# Mutating a nanobody against an AraC-type arabinose-binding domain protein

The target is an AraC-type arabinose-binding/dimerisation domain-containing protein from Pseudomonadota.

Target sequence, possibly a single domain of the protein: MTEHEFRKLLAEQGFDEPLLIERAASARLDNHVHPFEALALILTGDITISTEQGDTTYHPGETFHLQPNELHREAFGPQGVSYLAGRKYE

Starting nanobody, numbered sequentially along its chain: QLQLVESGGGLVQAGGSMRLSCAASRNSFVYIDGWHRQAPGKQRELVAKIFVGEIDYADSVKGRFTISRDNTKNTVYLQMNSLKVEDTAVYYCAALQFGGSETYWGQGTQVTVSS

A model of the two together, with the target as the first chain:
Amino acid sequence: MTEHEFRKLLAEQGFDEPLLIERAASARLDNHVHPFEALALILTGDITISTEQGDTTYHPGETFHLQPNELHREAFGPQGVSYLAGRKYE
Amino acid sequence: QLQLVESGGGLVQAGGSMRLSCAASRNSFVYIDGWHRQAPGKQRELVAKIFVGEIDYADSVKGRFTISRDNTKNTVYLQMNSLKVEDTAVYYCAALQFGGSETYWGQGTQVTVSS
Repeated sequence: MTEHEFRKLLAEQGFDEPLLIERAASARLDNHVHPFEALALILTGDITISTEQGDTTYHPGETFHLQPNELHREAFGPQGVSYLAGRKYE
Repeated sequence: QLQLVESGGGLVQAGGSMRLSCAASRNSFVYIDGWHRQAPGKQRELVAKIFVGEIDYADSVKGRFTISRDNTKNTVYLQMNSLKVEDTAVYYCAALQFGGSETYWGQGTQVTVSS
């Protein structure tokens, strides 16, 4: 998915304008939740999202989705990760 | 738990019209992006695709079928006009899963066009 398509998808589906997120190489975030629905497009590097359904690694052009209050943890690849993060509040 | 639910199929005379609907069941986060069909003994083929305002049709249905989306209901429609016997098939809606590349399929709805 291109960045242009992703921004149109977010707007169409009622997400807020995306934020650019950049994360350091080989860092991680422990298990947490957030009250918003998240939809993200990977721009550079990679990120592994771990949920109750398992672990998935996302690469540039791929998207990940998290439900509101979904328990997850995050691990960033050896070159870090940058992505556009869309958030939707109830 | 996720189900795509097609509705609106049935029997219609050639030259007639029919409207199909597709919606996701509760608690699903999918993007319904089109319609496909499968006639007996044939492979499933694309009928119409809609993605973020871009629309594409199979040549065999151009000018007769119209796809549309209602984002407030997360529902996609297929308006089928000037129906032909060759349009007889099981019609499936398709959805892209957010966060994945897999296509989700509905159970299908039968459209039968009689001469």

All structures and outcomes here are computed, and none has been measured.

## Step 1: F51Y

Binder F51, in CDR2, rests against target E5, and tyrosine adds a hydroxyl to its ring. Where does F51Y stand in binding relative to the incumbent, the best design so far?

Prediction: Behind it, so the starting design stays.

The variant cannot be placed reliably on the target. Perhaps the hydroxyl lacks room, or sheds water without finding a partner.

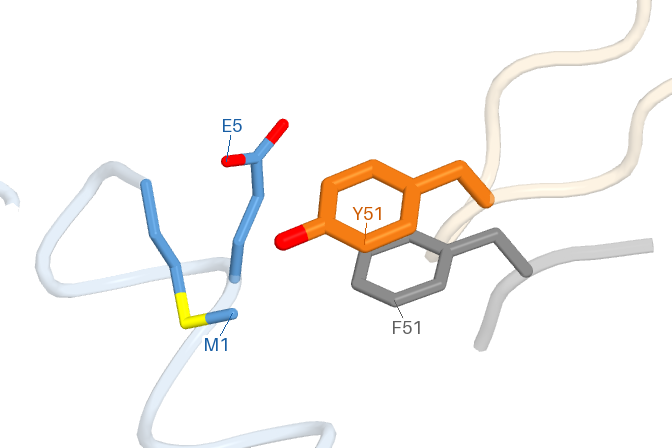
F51Y near target M1 and E5, with the old side chain in gray, the new one in orange and target residues in blue. Only one of the repeated predictions is pictured each time, with dashes for its possible hydrogen bonds; a bond that most other predictions lack is treated as absent in the text.

## Step 2: F51V

Valine replaces the same binder ring beside target E5 with a short, branched side chain. What affinity change is expected for F51V?

Prediction: A decrease, and F51 remains.

Again no dependable binding mode emerges. Since both a more polar ring and a smaller hydrophobe lose, the site may need phenylalanine's nonpolar reach toward the methylenes of target E5.

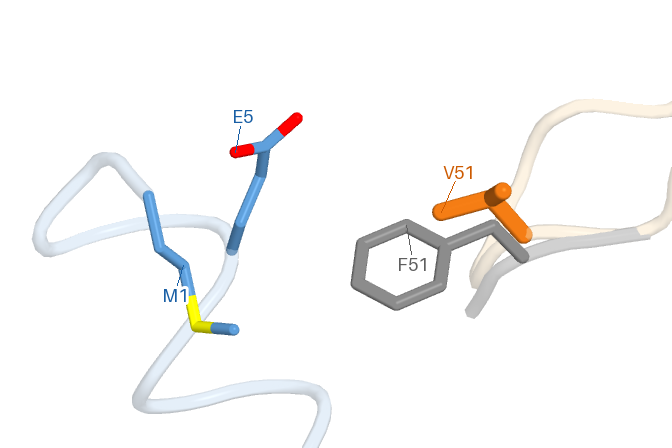
F51V laid onto the earlier design's pose, beside target M1 and E5.

## Step 3: G99Y

Binder G99, in CDR3, hydrogen-bonds through its backbone to target T63. Does adding a large aromatic side chain with G99Y enhance binding?

Prediction: No, it reduces binding, and G99 is kept.

The variant's position is uncertain. A backbone hydrogen bond requires a close approach, which may leave no space for a ring.

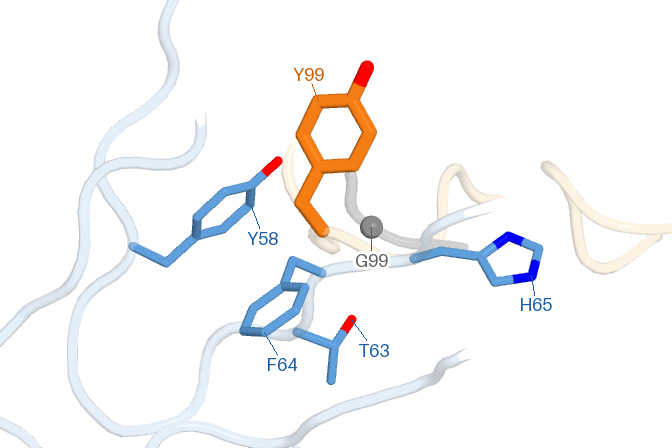
G99Y with target Y58, T63, F64 and H65.

## Step 4: F29G

Binder F29, in CDR1, lies against target H65, and glycine removes its side chain. How does F29G compare with the incumbent in binding?

Prediction: It comes out ahead and becomes the incumbent.

G29 only grazes target H65 and Q67, so direct contacts do not explain the gain. The ring may have been awkwardly placed, or glycine may let the loop relax. A residue can touch the target without helping.

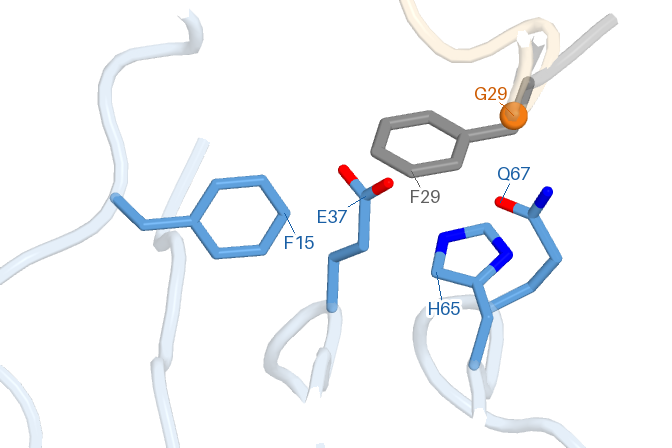
F29G with target F15, E37, H65 and Q67.

## Step 5: G99V

With F29G in place, binder G99 still makes its backbone hydrogen bond to target T63. What should happen to affinity with G99V?

Prediction: It falls, so the mutation is dropped.

The modelled complex is too uncertain to read. Valine is much smaller than tyrosine yet also loses, suggesting either very little room or a backbone shape that suits glycine.

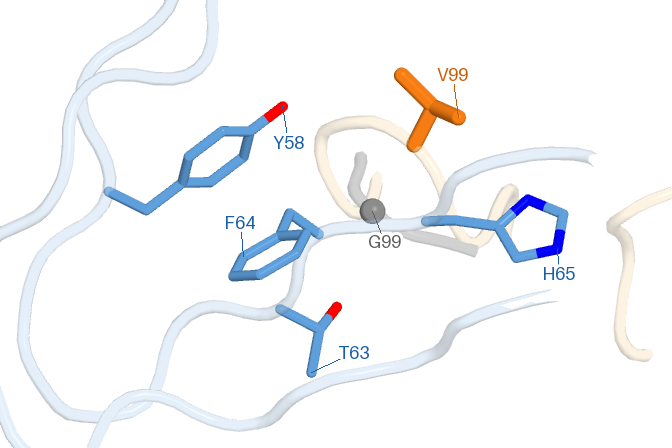
G99V beside target Y58, T63, F64 and H65.

## Step 6: F98H

Binder F98, in CDR3, nestles among target L9, Q13, L39 and H65. Histidine offers a smaller, more polar ring. Does F98H strengthen binding?

Prediction: No, it weakens binding greatly, and F98 stays.

No trustworthy pose results. The target's leucines make this patch largely hydrophobic, probably a poor setting for histidine's ring nitrogens.

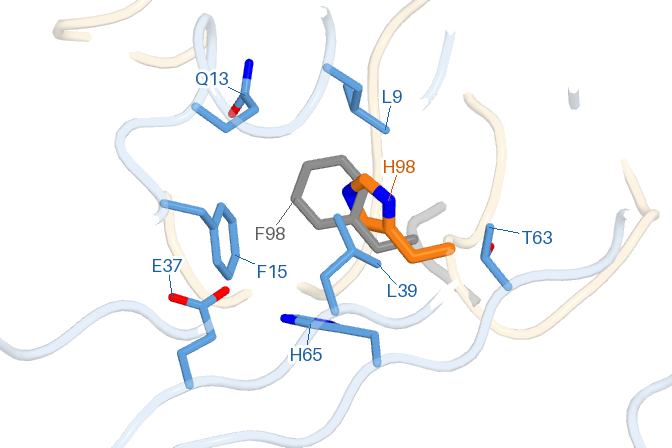
F98H amid target residues including L9, Q13, L39 and H65.

## Step 7: R26N

Binder R26, in CDR1, has no persistent contact with the target. Asparagine shortens it and removes its charge. Where does R26N stand in binding against the incumbent?

Prediction: About level, so the incumbent keeps R26.

N26 makes no lasting contact either. Nearby, binder S28 gains a hydrogen bond to target Q67 without evident benefit, perhaps because it merely replaces bonds to water.

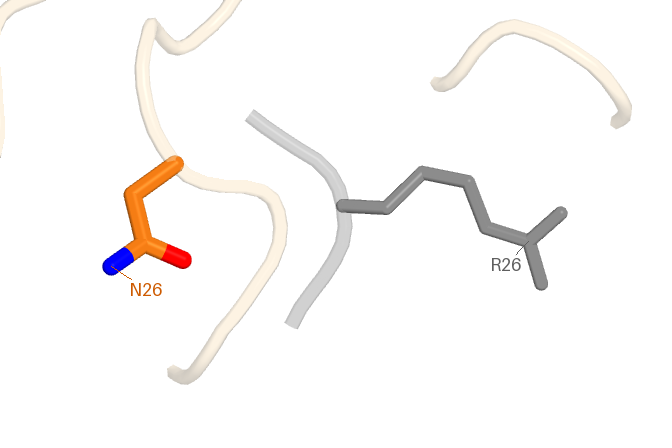
R26N, with the old binder laid onto the new pose and no target residue close enough to draw.

## Step 8: V52W

Binder V52, in CDR2, sits against target K8 and L9, and its backbone hydrogen-bonds to that lysine. What is the expected affinity change for the much bulkier V52W?

Prediction: A large decrease, and V52 is retained.

The variant finds no convincing placement. An indole probably cannot fit where valine meets the target helix, even though both are hydrophobic.

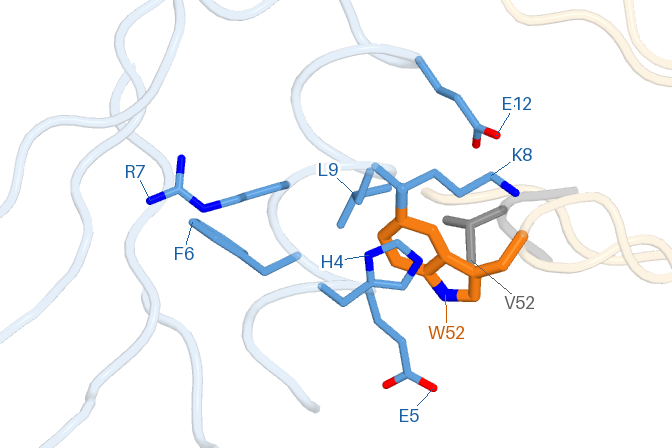
V52W beside target residues including E5, K8, L9 and E12.

## Step 9: G99D

Aspartate puts a short, acidic side chain on binder G99, the backbone partner of target T63. Does G99D improve binding?

Prediction: No, binding weakens, and glycine stays.

The pose is unresolved. Aromatic, branched and charged replacements have all lost here, which points to a need for glycine's size or flexibility.

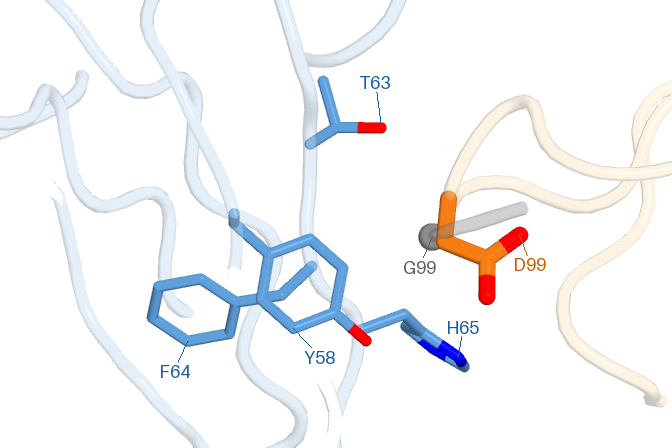
G99D near target Y58, T63, F64 and H65.

## Step 10: G53Y

In the incumbent, the backbone of binder G53, in CDR2, hydrogen-bonds to target E12. Does G53Y bind better than the incumbent, worse, or about as well?

Prediction: Worse, so G53 remains.

No reliable contacts can be assigned. Tyrosine may crowd the target helix or bend the loop away from it, and this substitution alone cannot tell which.

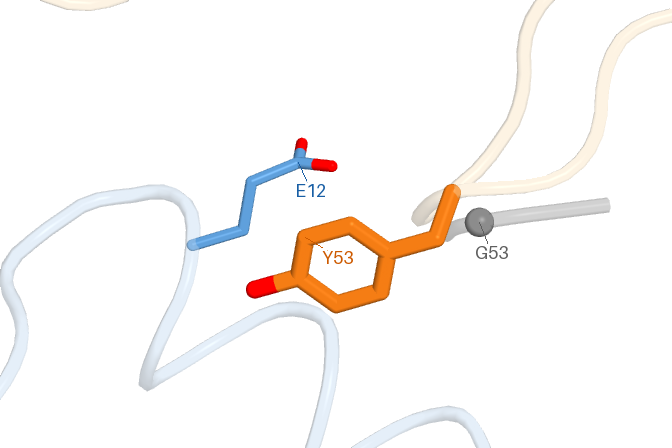
G53Y beside target E12.

## Step 11: D33T and E102G

Neither binder D33, in CDR1, nor binder E102, in CDR3, touches the target consistently. Each mutation removes a negative charge. What affinity change is expected from D33T with E102G?

Prediction: A large increase, and both pass into the new incumbent.

Neither new residue forms a stable contact, so the contacts leave this gain unexplained. Losing negative charge might ease repulsion from a site bearing target E5, E12, E37 and E62, or the loops might settle differently. Because the mutations come together, neither can take the credit alone.

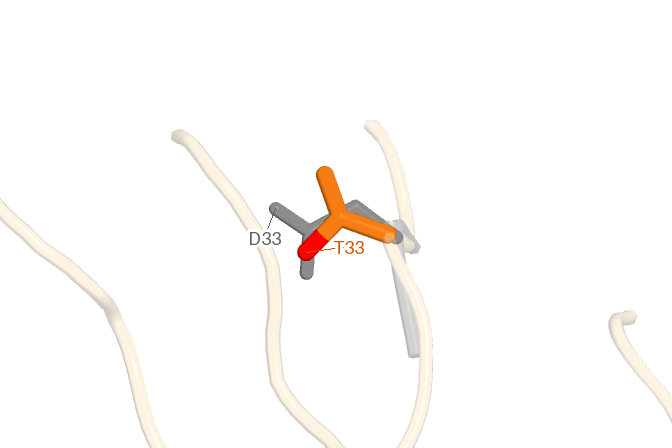
D33T, with no target residue near enough to be shown.

## Step 12: S101K

Binder S101, in CDR3, has no regular partner on the target. Lysine is longer and positively charged. Does S101K enhance binding?

Prediction: Yes, it does, and S101K is carried forward.

K101 lies along target E62, forms a salt bridge with it, and hydrogen-bonds to the backbone of target T57. The likely advantage is that lysine reaches strand residues beyond serine's range and brings a complementary charge.

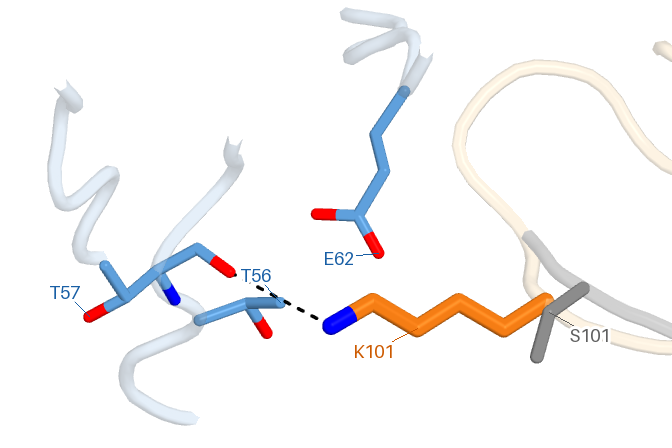
S101K with target T56, T57 and E62.

## Step 13: F98W

Binder F98 still contacts target L9, Q13, L39 and H65, and tryptophan enlarges its ring system. Where does F98W stand in binding relative to the incumbent?

Prediction: Far behind, so F98 is kept.

W98 retains target Q13, L39 and H65 but trades L9 for F15, while binder G99 gains a backbone hydrogen bond to target Y58. The larger ring may shift the loop into a poorer fit that the new contacts cannot repay.

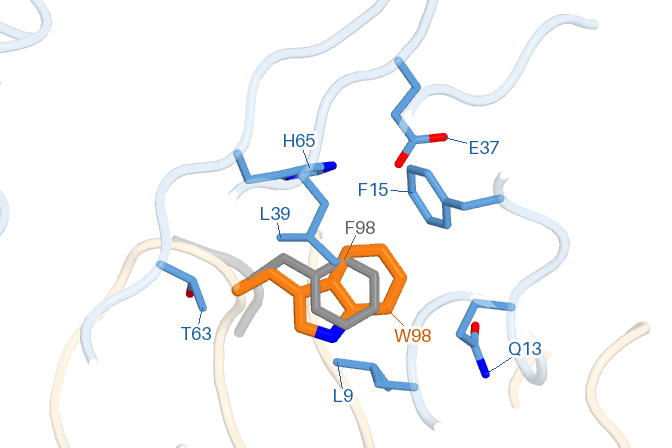
F98W among target residues including L9, Q13, F15, L39 and H65.

## Step 14: F51I and F98L

Binder F51 meets target E5, while binder F98 meets target L9, Q13, L39 and H65. Both rings become aliphatic side chains. How is affinity expected to change with F51I and F98L?

Prediction: It drops sharply, and neither mutation is adopted.

The pair yields no well-defined complex. The loss cannot be divided between them, but it fits the idea that these sites depend on shape as well as hydrophobicity.

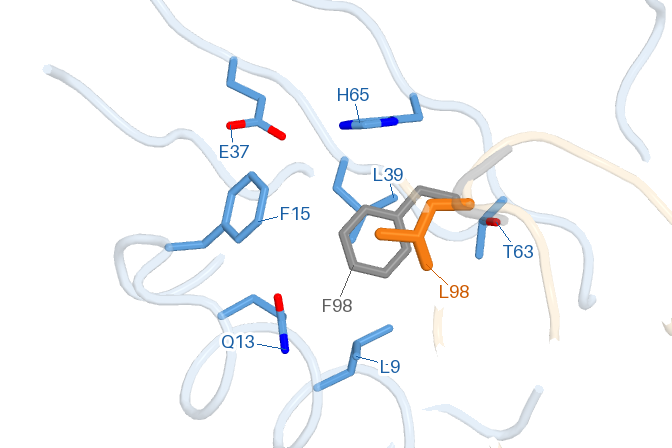
F98L with target residues including L9, Q13, L39 and H65.

## Step 15: E54D and I55T

Binder E54 and I55, in CDR2, lack sustained target contacts. One mutation shortens an acid, and the other makes a hydrophobic position more polar. Do E54D and I55T together enhance binding?

Prediction: No, binding is essentially unaltered, and the incumbent stands.

D54 just brushes target K8, and T55 remains unengaged. So marginal a meeting of opposite charges probably contributes little.

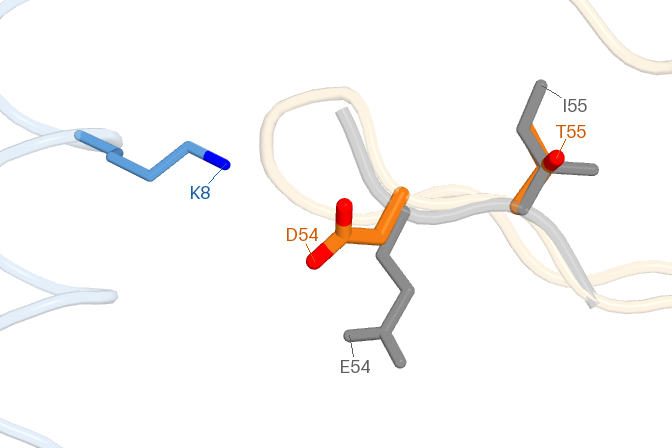
E54D and I55T near target K8.

## Step 16: F98N and G99T

Binder F98 covers the patch around target L9 and L39, and the backbone of binder G99 bonds to target T63. Both receive small polar side chains. How does F98N with G99T compare with the incumbent in binding?

Prediction: It trails by a wide margin and is set aside.

Its placement is unreliable. Asparagine plausibly gives up hydrophobic contact while threonine crowds the neighbouring backbone, though their shares of the loss are unknown.

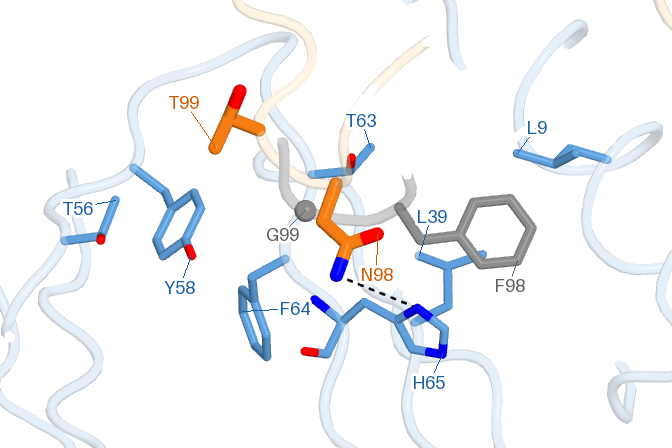
F98N and G99T with target residues including L9, L39, T63 and H65.

## Step 17: I55T

Binder I55, which holds no consistent contact with the target, now changes on its own. What is the expected affinity change for I55T?

Prediction: None to speak of, so I55 stays.

T55 likewise finds no lasting partner. With or without E54D, threonine seems tolerated, probably because this position lies outside the interface.

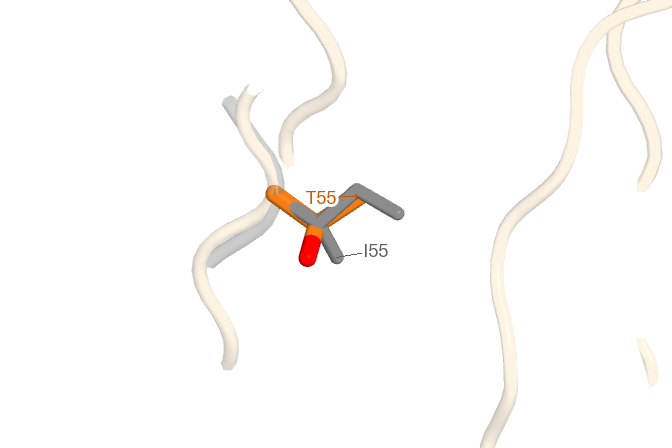
I55T, with no target residue within drawing range.

## Step 18: Y31N

Binder Y31, in CDR1, lies across target L9, E12 and Q13 and hydrogen-bonds to that glutamate. Asparagine can also form hydrogen bonds but is shorter. Does Y31N strengthen binding?

Prediction: No, it reduces binding, and Y31 is retained.

N31 only skims the same target residues, and a new contact between binder L96 and target M1 does not compensate. Tyrosine probably supplies both a broad surface against the helix and the reach to bond with target E12.

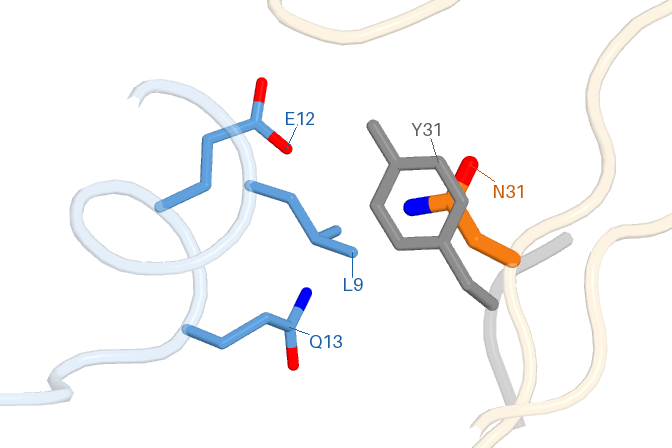
Y31N beside target L9, E12 and Q13.

## The design with F29G, D33T, S101K and E102G

The best design overall is the incumbent from step 12: QLQLVESGGGLVQAGGSMRLSCAASRNSGVYITGWHRQAPGKQRELVAKIFVGEIDYADSVKGRFTISRDNTKNTVYLQMNSLKVEDTAVYYCAALQFGGKGTYWGQGTQVTVSS

It is predicted to bind far better than the starting nanobody, although its interface is modelled with only moderate confidence.

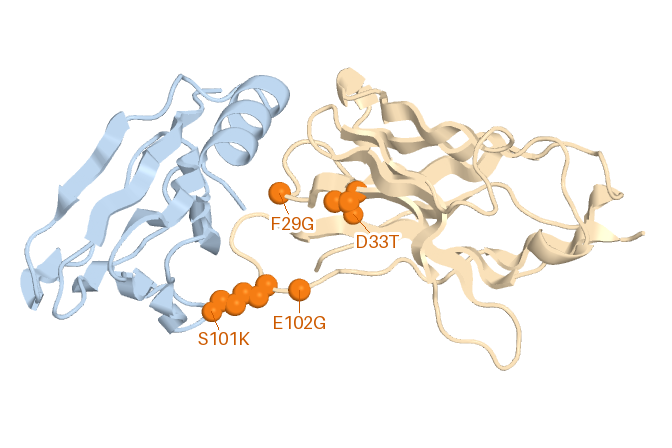
The whole final complex, with the target in pale blue, the binder in pale orange and side chains that differ from the start as orange spheres.

## What this target wants from a binder

Along the target's helical face, the predictions favor tyrosine at binder position 31 against target L9, E12 and Q13, phenylalanine at 51 against target E5, and a compact valine at 52 against target E5, K8 and L9. Binder framework residue R69 also forms a salt bridge with target E12 in the final model, though no mutation tests its value.

Toward the target's strands, they favor phenylalanine at binder position 98, spanning target L9, Q13, L39 and H65. Beside it they favor glycine at 99, whose backbone bonds to target T63, and lysine at 101, which reaches target E62 and the backbone of T57.

Around these contacts, the predictions favor glycine at binder position 29 and the joint replacement of acidic D33 and E102 with threonine and glycine. They are indifferent to the changes tried at binder positions 26, 54 and 55. They argue against adding bulk at 52 or 53, adding a side chain at 99, shortening Y31, and exchanging F51 or F98 even for a close aromatic relative.